Reshaping a nanobody against a D-alanyl carrier protein

The target was a D-alanyl carrier protein from Actinomycetes. Its site combined parts of its helices with neighboring loops, offering nonpolar side chains, charged groups and exposed backbone.

Target sequence: MDVRAELTEFLSGATGDRIGPDEDYFARGLVNSLFALELVTFVERRFGLAVEVEDLDLDHFRTINRLTDFVHMKTAA

Starting nanobody (VHH): QVQLVESGGGSAQPGGSLRLSCAVSGSGFEVIRAGWFRQAPGKQRELVARIIVVGDRTNYADSVKGRFTISRDNGWNTVYLQSNSLKPEDSAVYYCNVFVNDDSSYRGYDYWGQGTQVTVSS

Folding the sequences together gives this model.
């Protein structure tokens, strides 16, 4: 499973814009706090993980690469 | 599966109006984004209007701002494009597009309608 490719596909599809792997999509206005809830739900369901309250650091969710690293960290056995 | 059927196309005079509809049918998915695109002969397909479900956030091509309005019903069973003050340059095949999250795979997928022709006389 290519986590970065999956996140890229979902975020680009959901926003209708191309998003580079290190682009801050909150700063670009592509994602706001309401949409962030959809993103968390997608990540939990697609990758079979639980996002805890202490994980809700926007730095984890700010770019595709950071979110990729977060998913790898949460799914490492 | 998701099926999209456009309607409401046809001929109009300059300054006229058409309301395009896109019926979204099927089950087992959540609509995340919907939009209308258009393609005139010899041109690339271009975005006309987009709406993101969360917050009803809209975006329009500069060429249609103030004239076209994208909207939807409460259940996202139908997405609309109200096309006012039509010009000959608006003549194109209009395509409905939705991006969904599939409830089984939890993957995102784009779906496209077959298109509806809009023709504005010169």
């Amino acid at each position: 499973m290519d986590v970065r490719a999956e996140l890229t596909e979902f975020l680009s599809g959901a926003t209708g814009d191309r998003i580079g792997p290190d682009e801050d999509y909150f700063a670009r206005g592509l994602v706001n706090s309401l949409f962030a809830l959809e993103l968390v739900t997608f990540v939990e369901r697609r990758f079979g993980l639980a996002v805890e309250v202490e994980d809700l650091d926007l730095d984890h969710f700010r770019t595709i690469n950071r979110l990729t690293d977060f998913v790898h960290m949460k799914t490492a056995a | 599966q998701v099926q999209l059927v456009e309607s409401g196309g046809g001929s109009a005079q300059p300054g006229g109006s058409l309301r395009l509809s896109c019926a979204v049918s099927g089950s087992g998915f959540e609509v995340i984004r919907a939009g209308w695109f258009r393609q005139a002969p010899g041109k690339q397909r271009e975005l006309v209007a987009r709406i993101i479900v969360v917050g009803d956030r809209t975006n329009y091509a500069d060429s249609v701002k103030g004239r076209f309005t994208i909207s939807r019903d409460n259940g996202w069973n139908t997405v609309y494009l109200q096309s006012n003050s039509l010009k000959p340059e608006d003549s194109a095949v209009y395509y409905c597009n939705v991006f969904v999250n599939d409830d089984s795979s939890y993957r995102g997928y784009d779906y496209w309608g077959q298109g509806t022709q809009v023709t504005v006389s010169s």

Residues are numbered sequentially along each chain, not by an antibody scheme. All structures and outcomes were computed, and none was tested by experiment. Each mutant was built on the running best, initially the starting nanobody, and compared with it.

The first mutant combined R33Q and R57I, and its predicted target binding diminished. R33 in CDR1 had hydrogen-bonded to the backbone of target G13 and rested on A14, while R57 in CDR2 had bonded to the backbone of target G29 and L30. Glutamine has less reach than arginine, and isoleucine's side chain cannot hydrogen-bond. No reliable pose emerged, and the blame could not be divided.

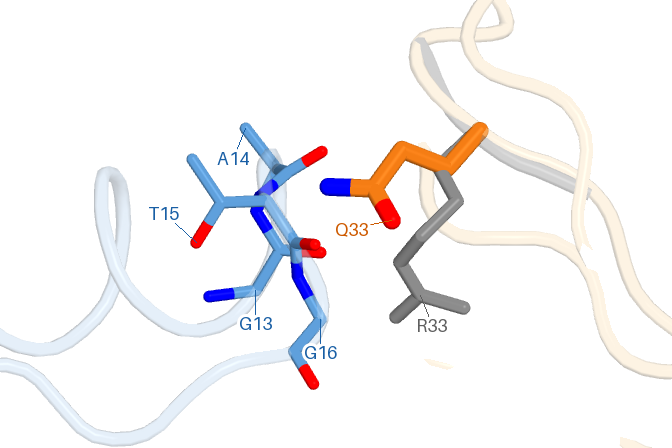
R33Q overlaid on the earlier pose near target G13, A14, T15 and G16, with the old side chain gray, the new one orange and target residues blue. Dashes in these pictures mark polar contacts in a single prediction; some don't hold up in repeat predictions, and the text doesn't count them.

Against the target, the R50Q and V54A mutant was predicted to outperform the running best. In CDR2, R50 had lain against target G16 and bonded to its backbone, whereas Q50 bonded to the backbone of T15. A54 kept valine's contact with target L34 and F35 but no longer reached E38. Smaller side chains may have let the loop settle more comfortably. Both replacements were carried forward.

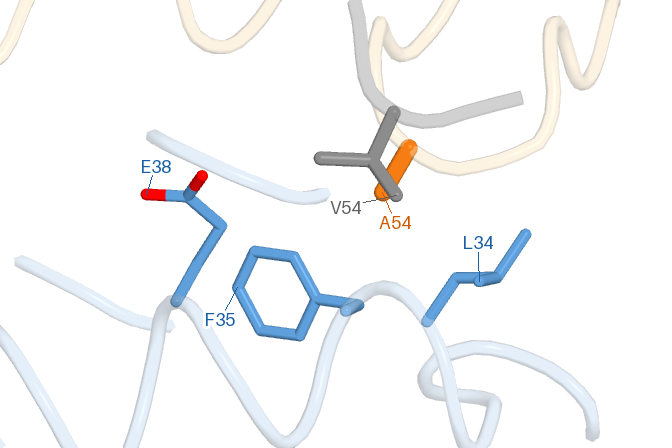
V54A beside target L34, F35 and E38.

Swapping in I32R left a much weaker binder in the prediction. I32 in CDR1 had supplied a compact, nonpolar contact with target A14. With a long, charged arginine there, the complex could not be modelled with confidence, so no new contacts were available to explain the loss.

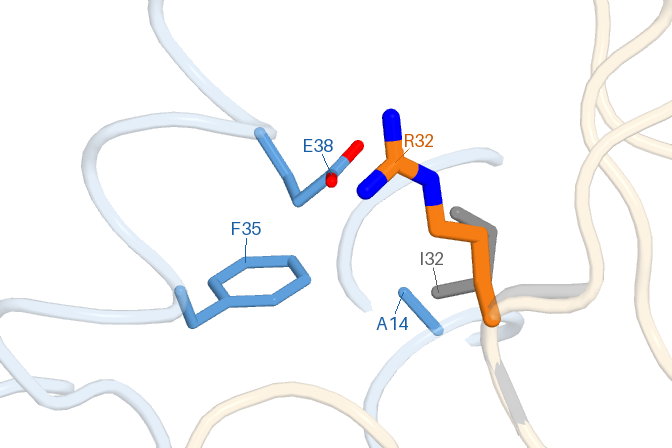
I32R overlaid on the earlier pose near target A14, F35 and E38.

With I32S and R33G, predicted binding fell sharply. Both original residues had leaned on target A14, and R33 had also covered G16 and bonded to the G13 backbone. Serine and glycine probably left too little of CDR1 against this surface, and no dependable pose was found.

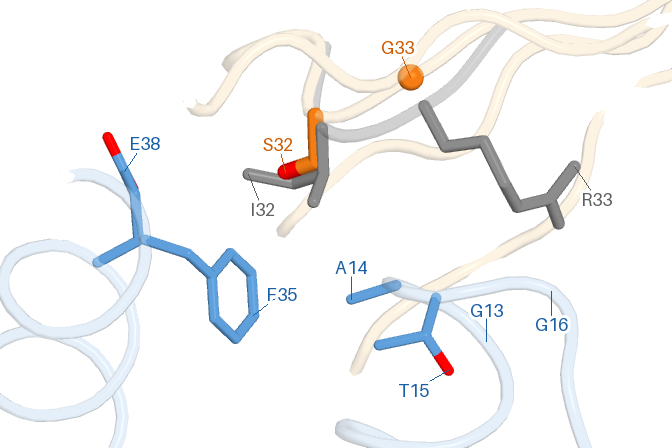
R33G and I32S overlaid on the earlier pose near target G13 to G16, F35 and E38.

The E30D and A54F mutant performed worse than the running best in the model. Binder position 30, in CDR1, still held a negative charge near target E38. F54 retained target L34 and F35, reached E38 and formed backbone hydrogen bonds with N32, while binder I32 and N101 also engaged E38. The added contacts did not explain the decline.

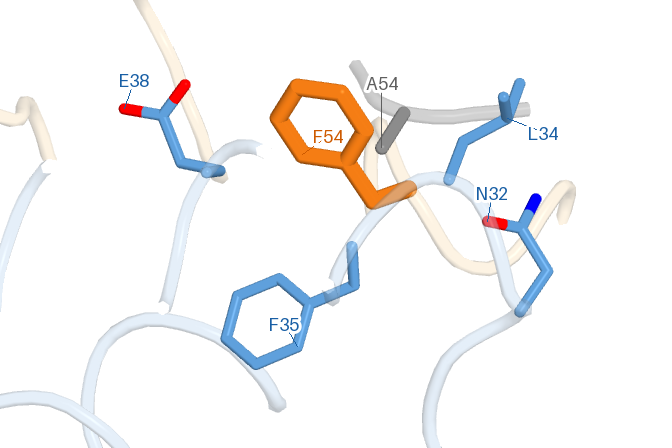
A54F beside target N32, L34, F35 and E38.

Introducing R57N gave a binder predicted to be stronger. The arginine's hydrogen bonds to the backbone of target G29 and L30 disappeared, and asparagine only grazed those residues. The contacts offered no clear reason for the gain, although a long, flexible side chain can cost more to immobilize than its bonds repay. N57 joined the running best.

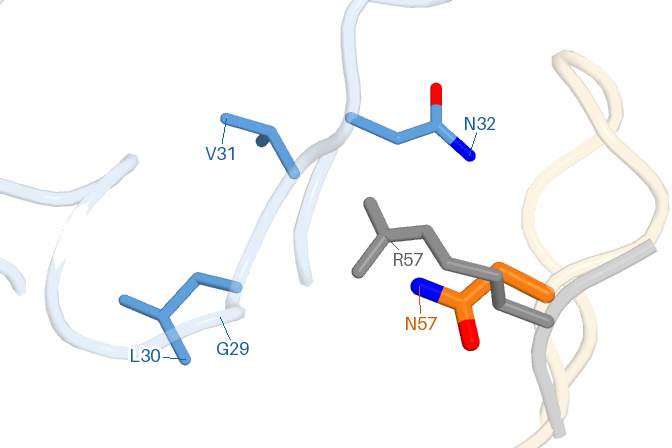
R57N beside target G29, L30, V31 and N32.

The next mutant carried E30D and Q50S, and its computed binding diminished. D30 no longer stayed near the like charge of target E38, which should have been a relief. S50, however, lost glutamine's bond to the target T15 backbone, plausibly because serine was too short. Neither replacement was tested alone.

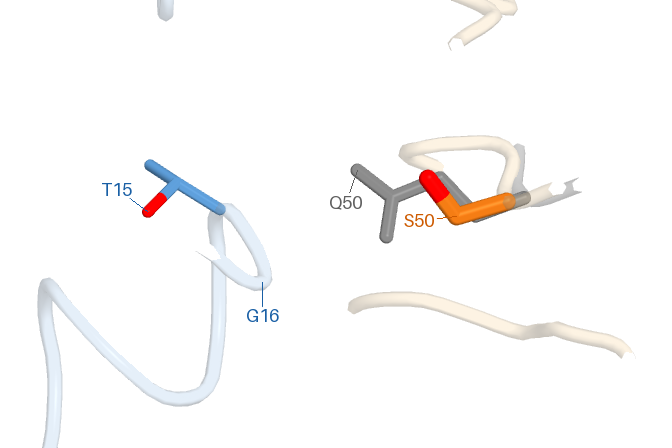
Q50S beside target T15 and G16.

The G55A, F99Y and Y106L mutant was predicted to fall short of the running best. In CDR2, G55 had only skirted the target, whereas A55 met target V31 and made a backbone hydrogen bond to N32. In CDR3, Y99 covered target F10, G13 and A14 as phenylalanine had. L106 kept tyrosine's contact with target R45 but not R46, and binder S105 lost its backbone bond to R46. That loosening may have outweighed the CDR2 gains, which included I52 reaching target F35 and N57 bonding to G29.

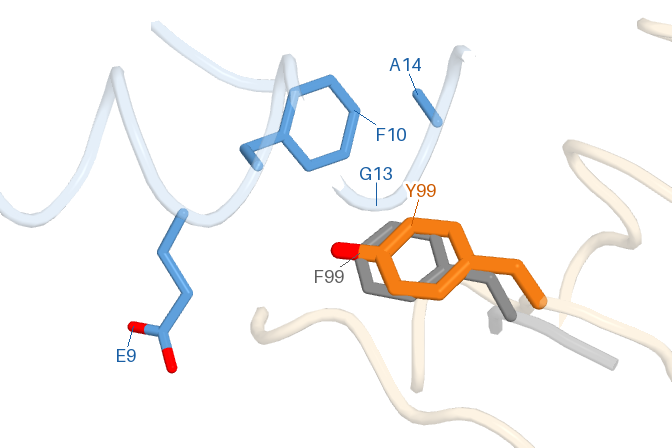
F99Y beside target E9, F10, G13 and A14.

Swapping in I52Y and D103S made the modelled binder far weaker. I52 in CDR2 had sat at the fringe of target A14, T15, L30 and F35. Y52 instead lay against target T68, D69 and H72 and hydrogen-bonded to D69, in a different pose. Since CDR3 position 103 made no lasting contact before or after, the likelier cause was a ring too bulky for the original site.

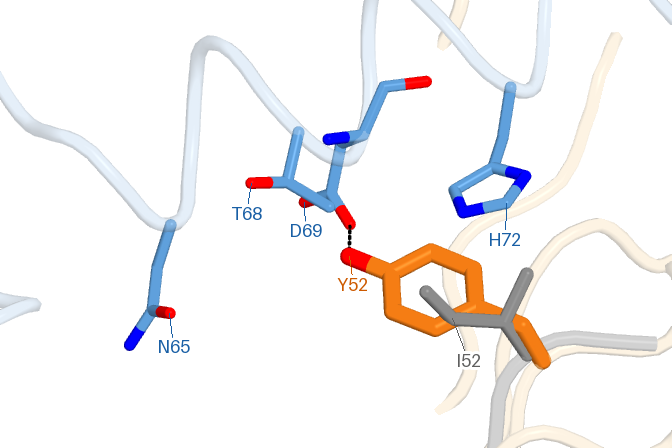
I52Y near target N65, T68, D69 and H72, with the old binder overlaid on the new pose.

With G55A, Y106I and R107T, predicted binding dropped steeply. A55 merely brushed the target loop from G29 to N32. In CDR3, Y106 had rested on target R45 and R46, and R107 had formed a salt bridge with E9 while lying against the like-charged R46. Neither new residue held a steady contact, and binder S105 lost its bond to R46. New contacts, including binder Y109 on target F42, apparently could not compensate.

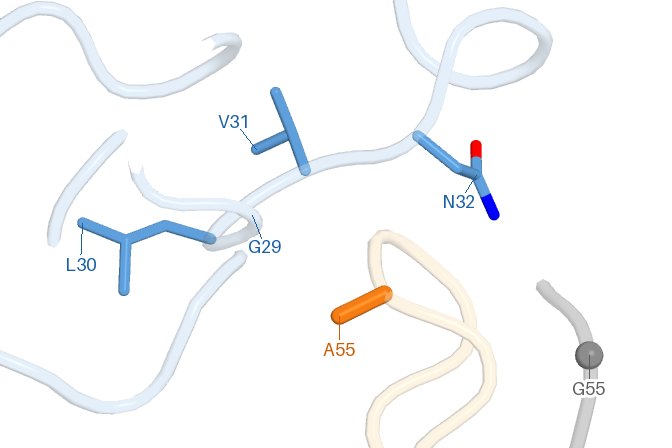
G55A near target G29, L30, V31 and N32, with the old binder overlaid on the new pose.

The G55A and S105D mutant surpassed the running best in the prediction. A55 made a backbone hydrogen bond to target N32, and D105 in CDR3 preserved serine's backbone bond to R46. Binder I32 gained target E38, while A54 lost L34. An acidic residue may suit the neighborhood of target R45 and R46, though no salt bridge appeared. Both replacements were kept, with the credit unresolved.

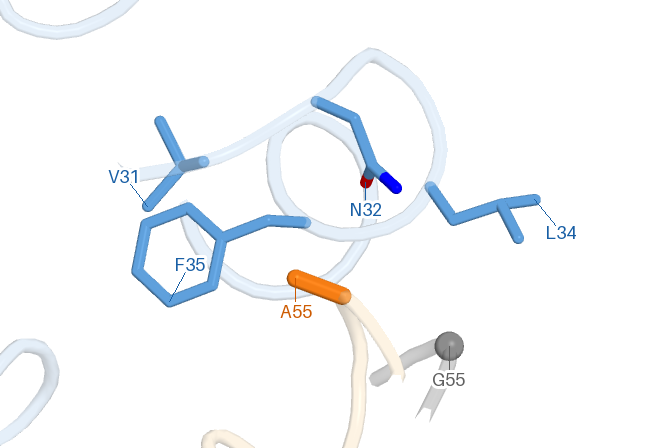
G55A beside target V31, N32, L34 and F35.

Introducing I32R and S104N left a much weaker predicted binder. R32 retained isoleucine's contacts with target A14 and E38 and added a salt bridge to E38, while CDR3 position 104 remained uninvolved. Binder A54 gained a backbone bond with target N32 and N101 met F10, but R33 slipped off A14, and Q50 and A55 lost their bonds to T15 and N32. Accommodating the arginine seemed to disturb its neighbors.

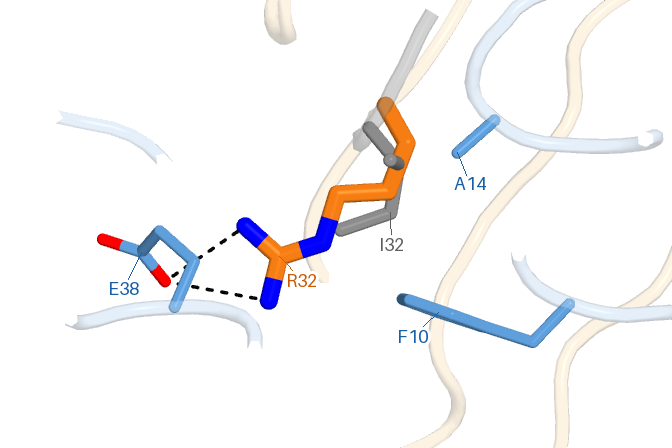
I32R beside target F10, A14 and E38.

I32R was then made alone, and computed binding again diminished greatly. R32 touched target A14 and paired with E38, but binder R33, Q50 and A55 suffered the same losses. The arginine was therefore enough to cause the decline in this background, despite its salt bridge.

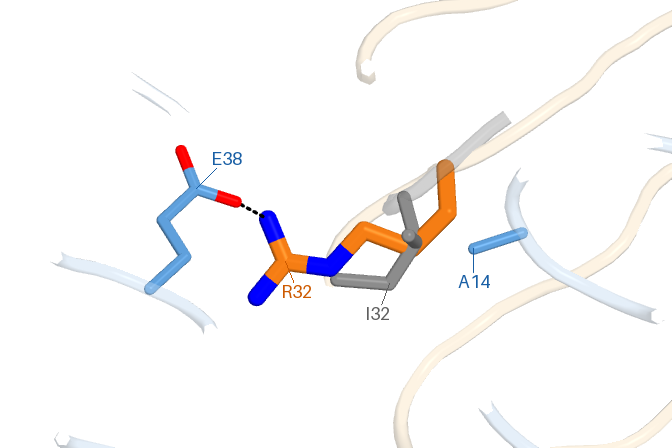
I32R beside target A14 and E38.

The I32R and F99Y mutant was predicted to perform worse than the running best. R32 bridged to target E38 but left A14, which binder A54 now touched. Y99 kept only target G13 of phenylalanine's partners, with binder N101 taking over F10. Binder Q50, A55 and N57 lost hydrogen bonds. The deficit was smaller than with I32R alone, suggesting that tyrosine helped accommodate the arginine.

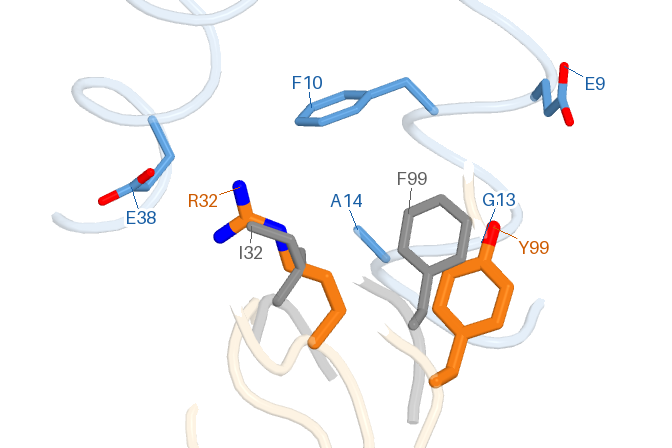
F99Y and I32R beside target E9, F10, G13, A14 and E38.

Swapping in I32R, F99Y and Y106L produced a stronger binder in the model. R32 lay along target A14 and F35 and bridged to E38, Y99 rested on G13, and L106 added F42 to tyrosine's contacts with R45 and R46. Binder Q50, A55 and N57 again lost hydrogen bonds, but A54 met target V31 and bonded to the N32 backbone, and A55 met L30.

Only Y106L distinguished this mutant from the previous one, so leucine made the difference here, perhaps by fitting against target F42. Yet it had missed F42 in an earlier, unsuccessful mutant that still had I32 and S105. Its value appeared to depend on its company, and all three replacements were carried forward.

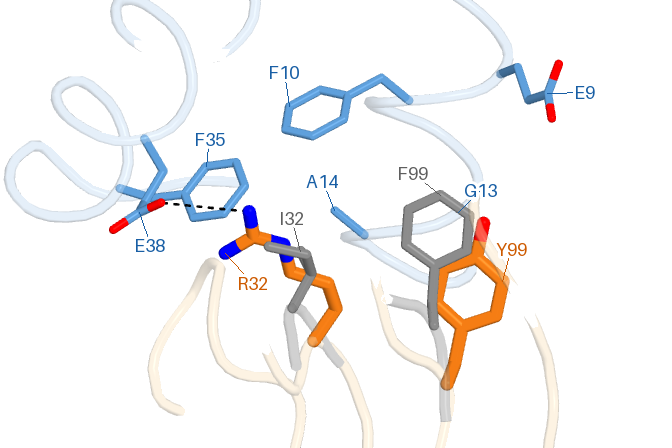
I32R and F99Y beside target E9, F10, G13, A14, F35 and E38.

With A55F, N101D and R107K, predicted binding fell markedly. A55 had touched target L30, N101 in CDR3 had rested on F10, and R107 had paired with E9. No credible pose remained. Crowding at the target loop, a charge beside F10 and a shorter partner for E9 were all possible causes.

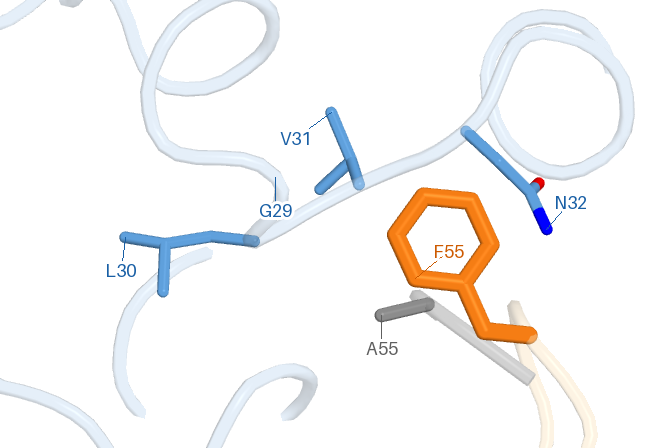
A55F overlaid on the earlier pose near target G29, L30, V31 and N32.

The Y99P mutant performed far below the running best in the prediction. Tyrosine had covered target G13, where the absence of a side chain lets a flat ring approach the helix. Proline removed that surface and may also have distorted the base of CDR3, and the pose became uncertain.

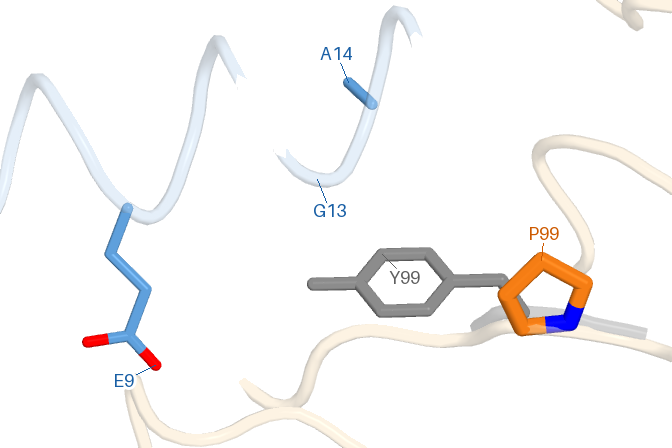
Y99P overlaid on the earlier pose near target E9, G13 and A14.

Introducing R33F and A54R left a binder expected to be far weaker. Phenylalanine could not reproduce R33's side-chain bond to the target G13 backbone. Arginine put bulk and charge where A54 had nestled against target V31 and F35 and bonded to N32. Either could explain why no convincing pose was obtained.

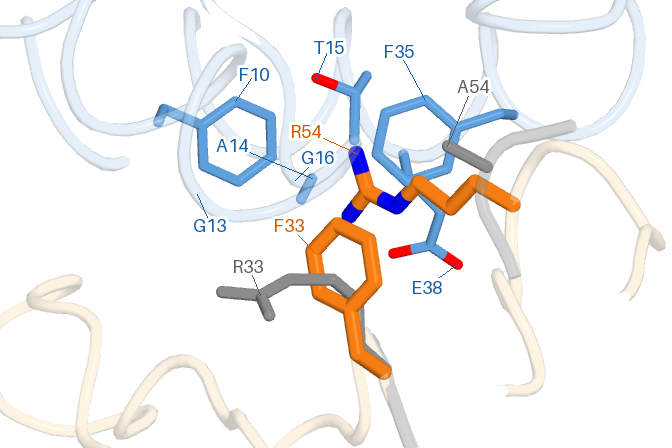
R33F and A54R overlaid on the earlier pose near target F10, G13 to G16, F35 and E38.

The best design overall thus carried I32R, R50Q, V54A, G55A, R57N, F99Y, S105D and Y106L. It had a confidently modelled interface and was predicted to bind far better than the starting nanobody.

Final sequence: QVQLVESGGGSAQPGGSLRLSCAVSGSGFEVRRAGWFRQAPGKQRELVAQIIVAADNTNYADSVKGRFTISRDNGWNTVYLQSNSLKPEDSAVYYCNVYVNDDSDLRGYDYWGQGTQVTVSS

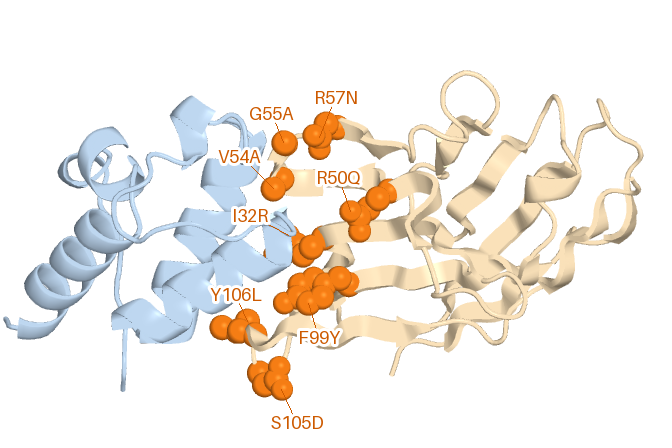
The final complex, with the target pale blue, the binder pale orange and side chains that differ from the start shown as orange spheres.

The predictions favored a binder that covered target G13 and A14, with arginine at binder position 33 to bond to the backbone and an aromatic ring at 99. They favored R107 opposite target E9, neutral N101 against F10, and a nonpolar side chain at 106 across F42, R45 and R46. At binder position 32, arginine paired with target E38 was preferred only once Y99 and L106 accompanied it; otherwise isoleucine did better. In CDR2, the preference was for modest side chains: I52 against target T15, alanines at 54 and 55 against L30, V31 and F35, and neutral Q50 and N57 in place of arginines.

The predictions argued against proline at 99 and, less directly because other replacements came along, against bulk at 52, 54 or 55 and the removal of R33 or R107. An added hydrogen bond or salt bridge was no guarantee of better predicted binding, which depended on how the surrounding residues fitted.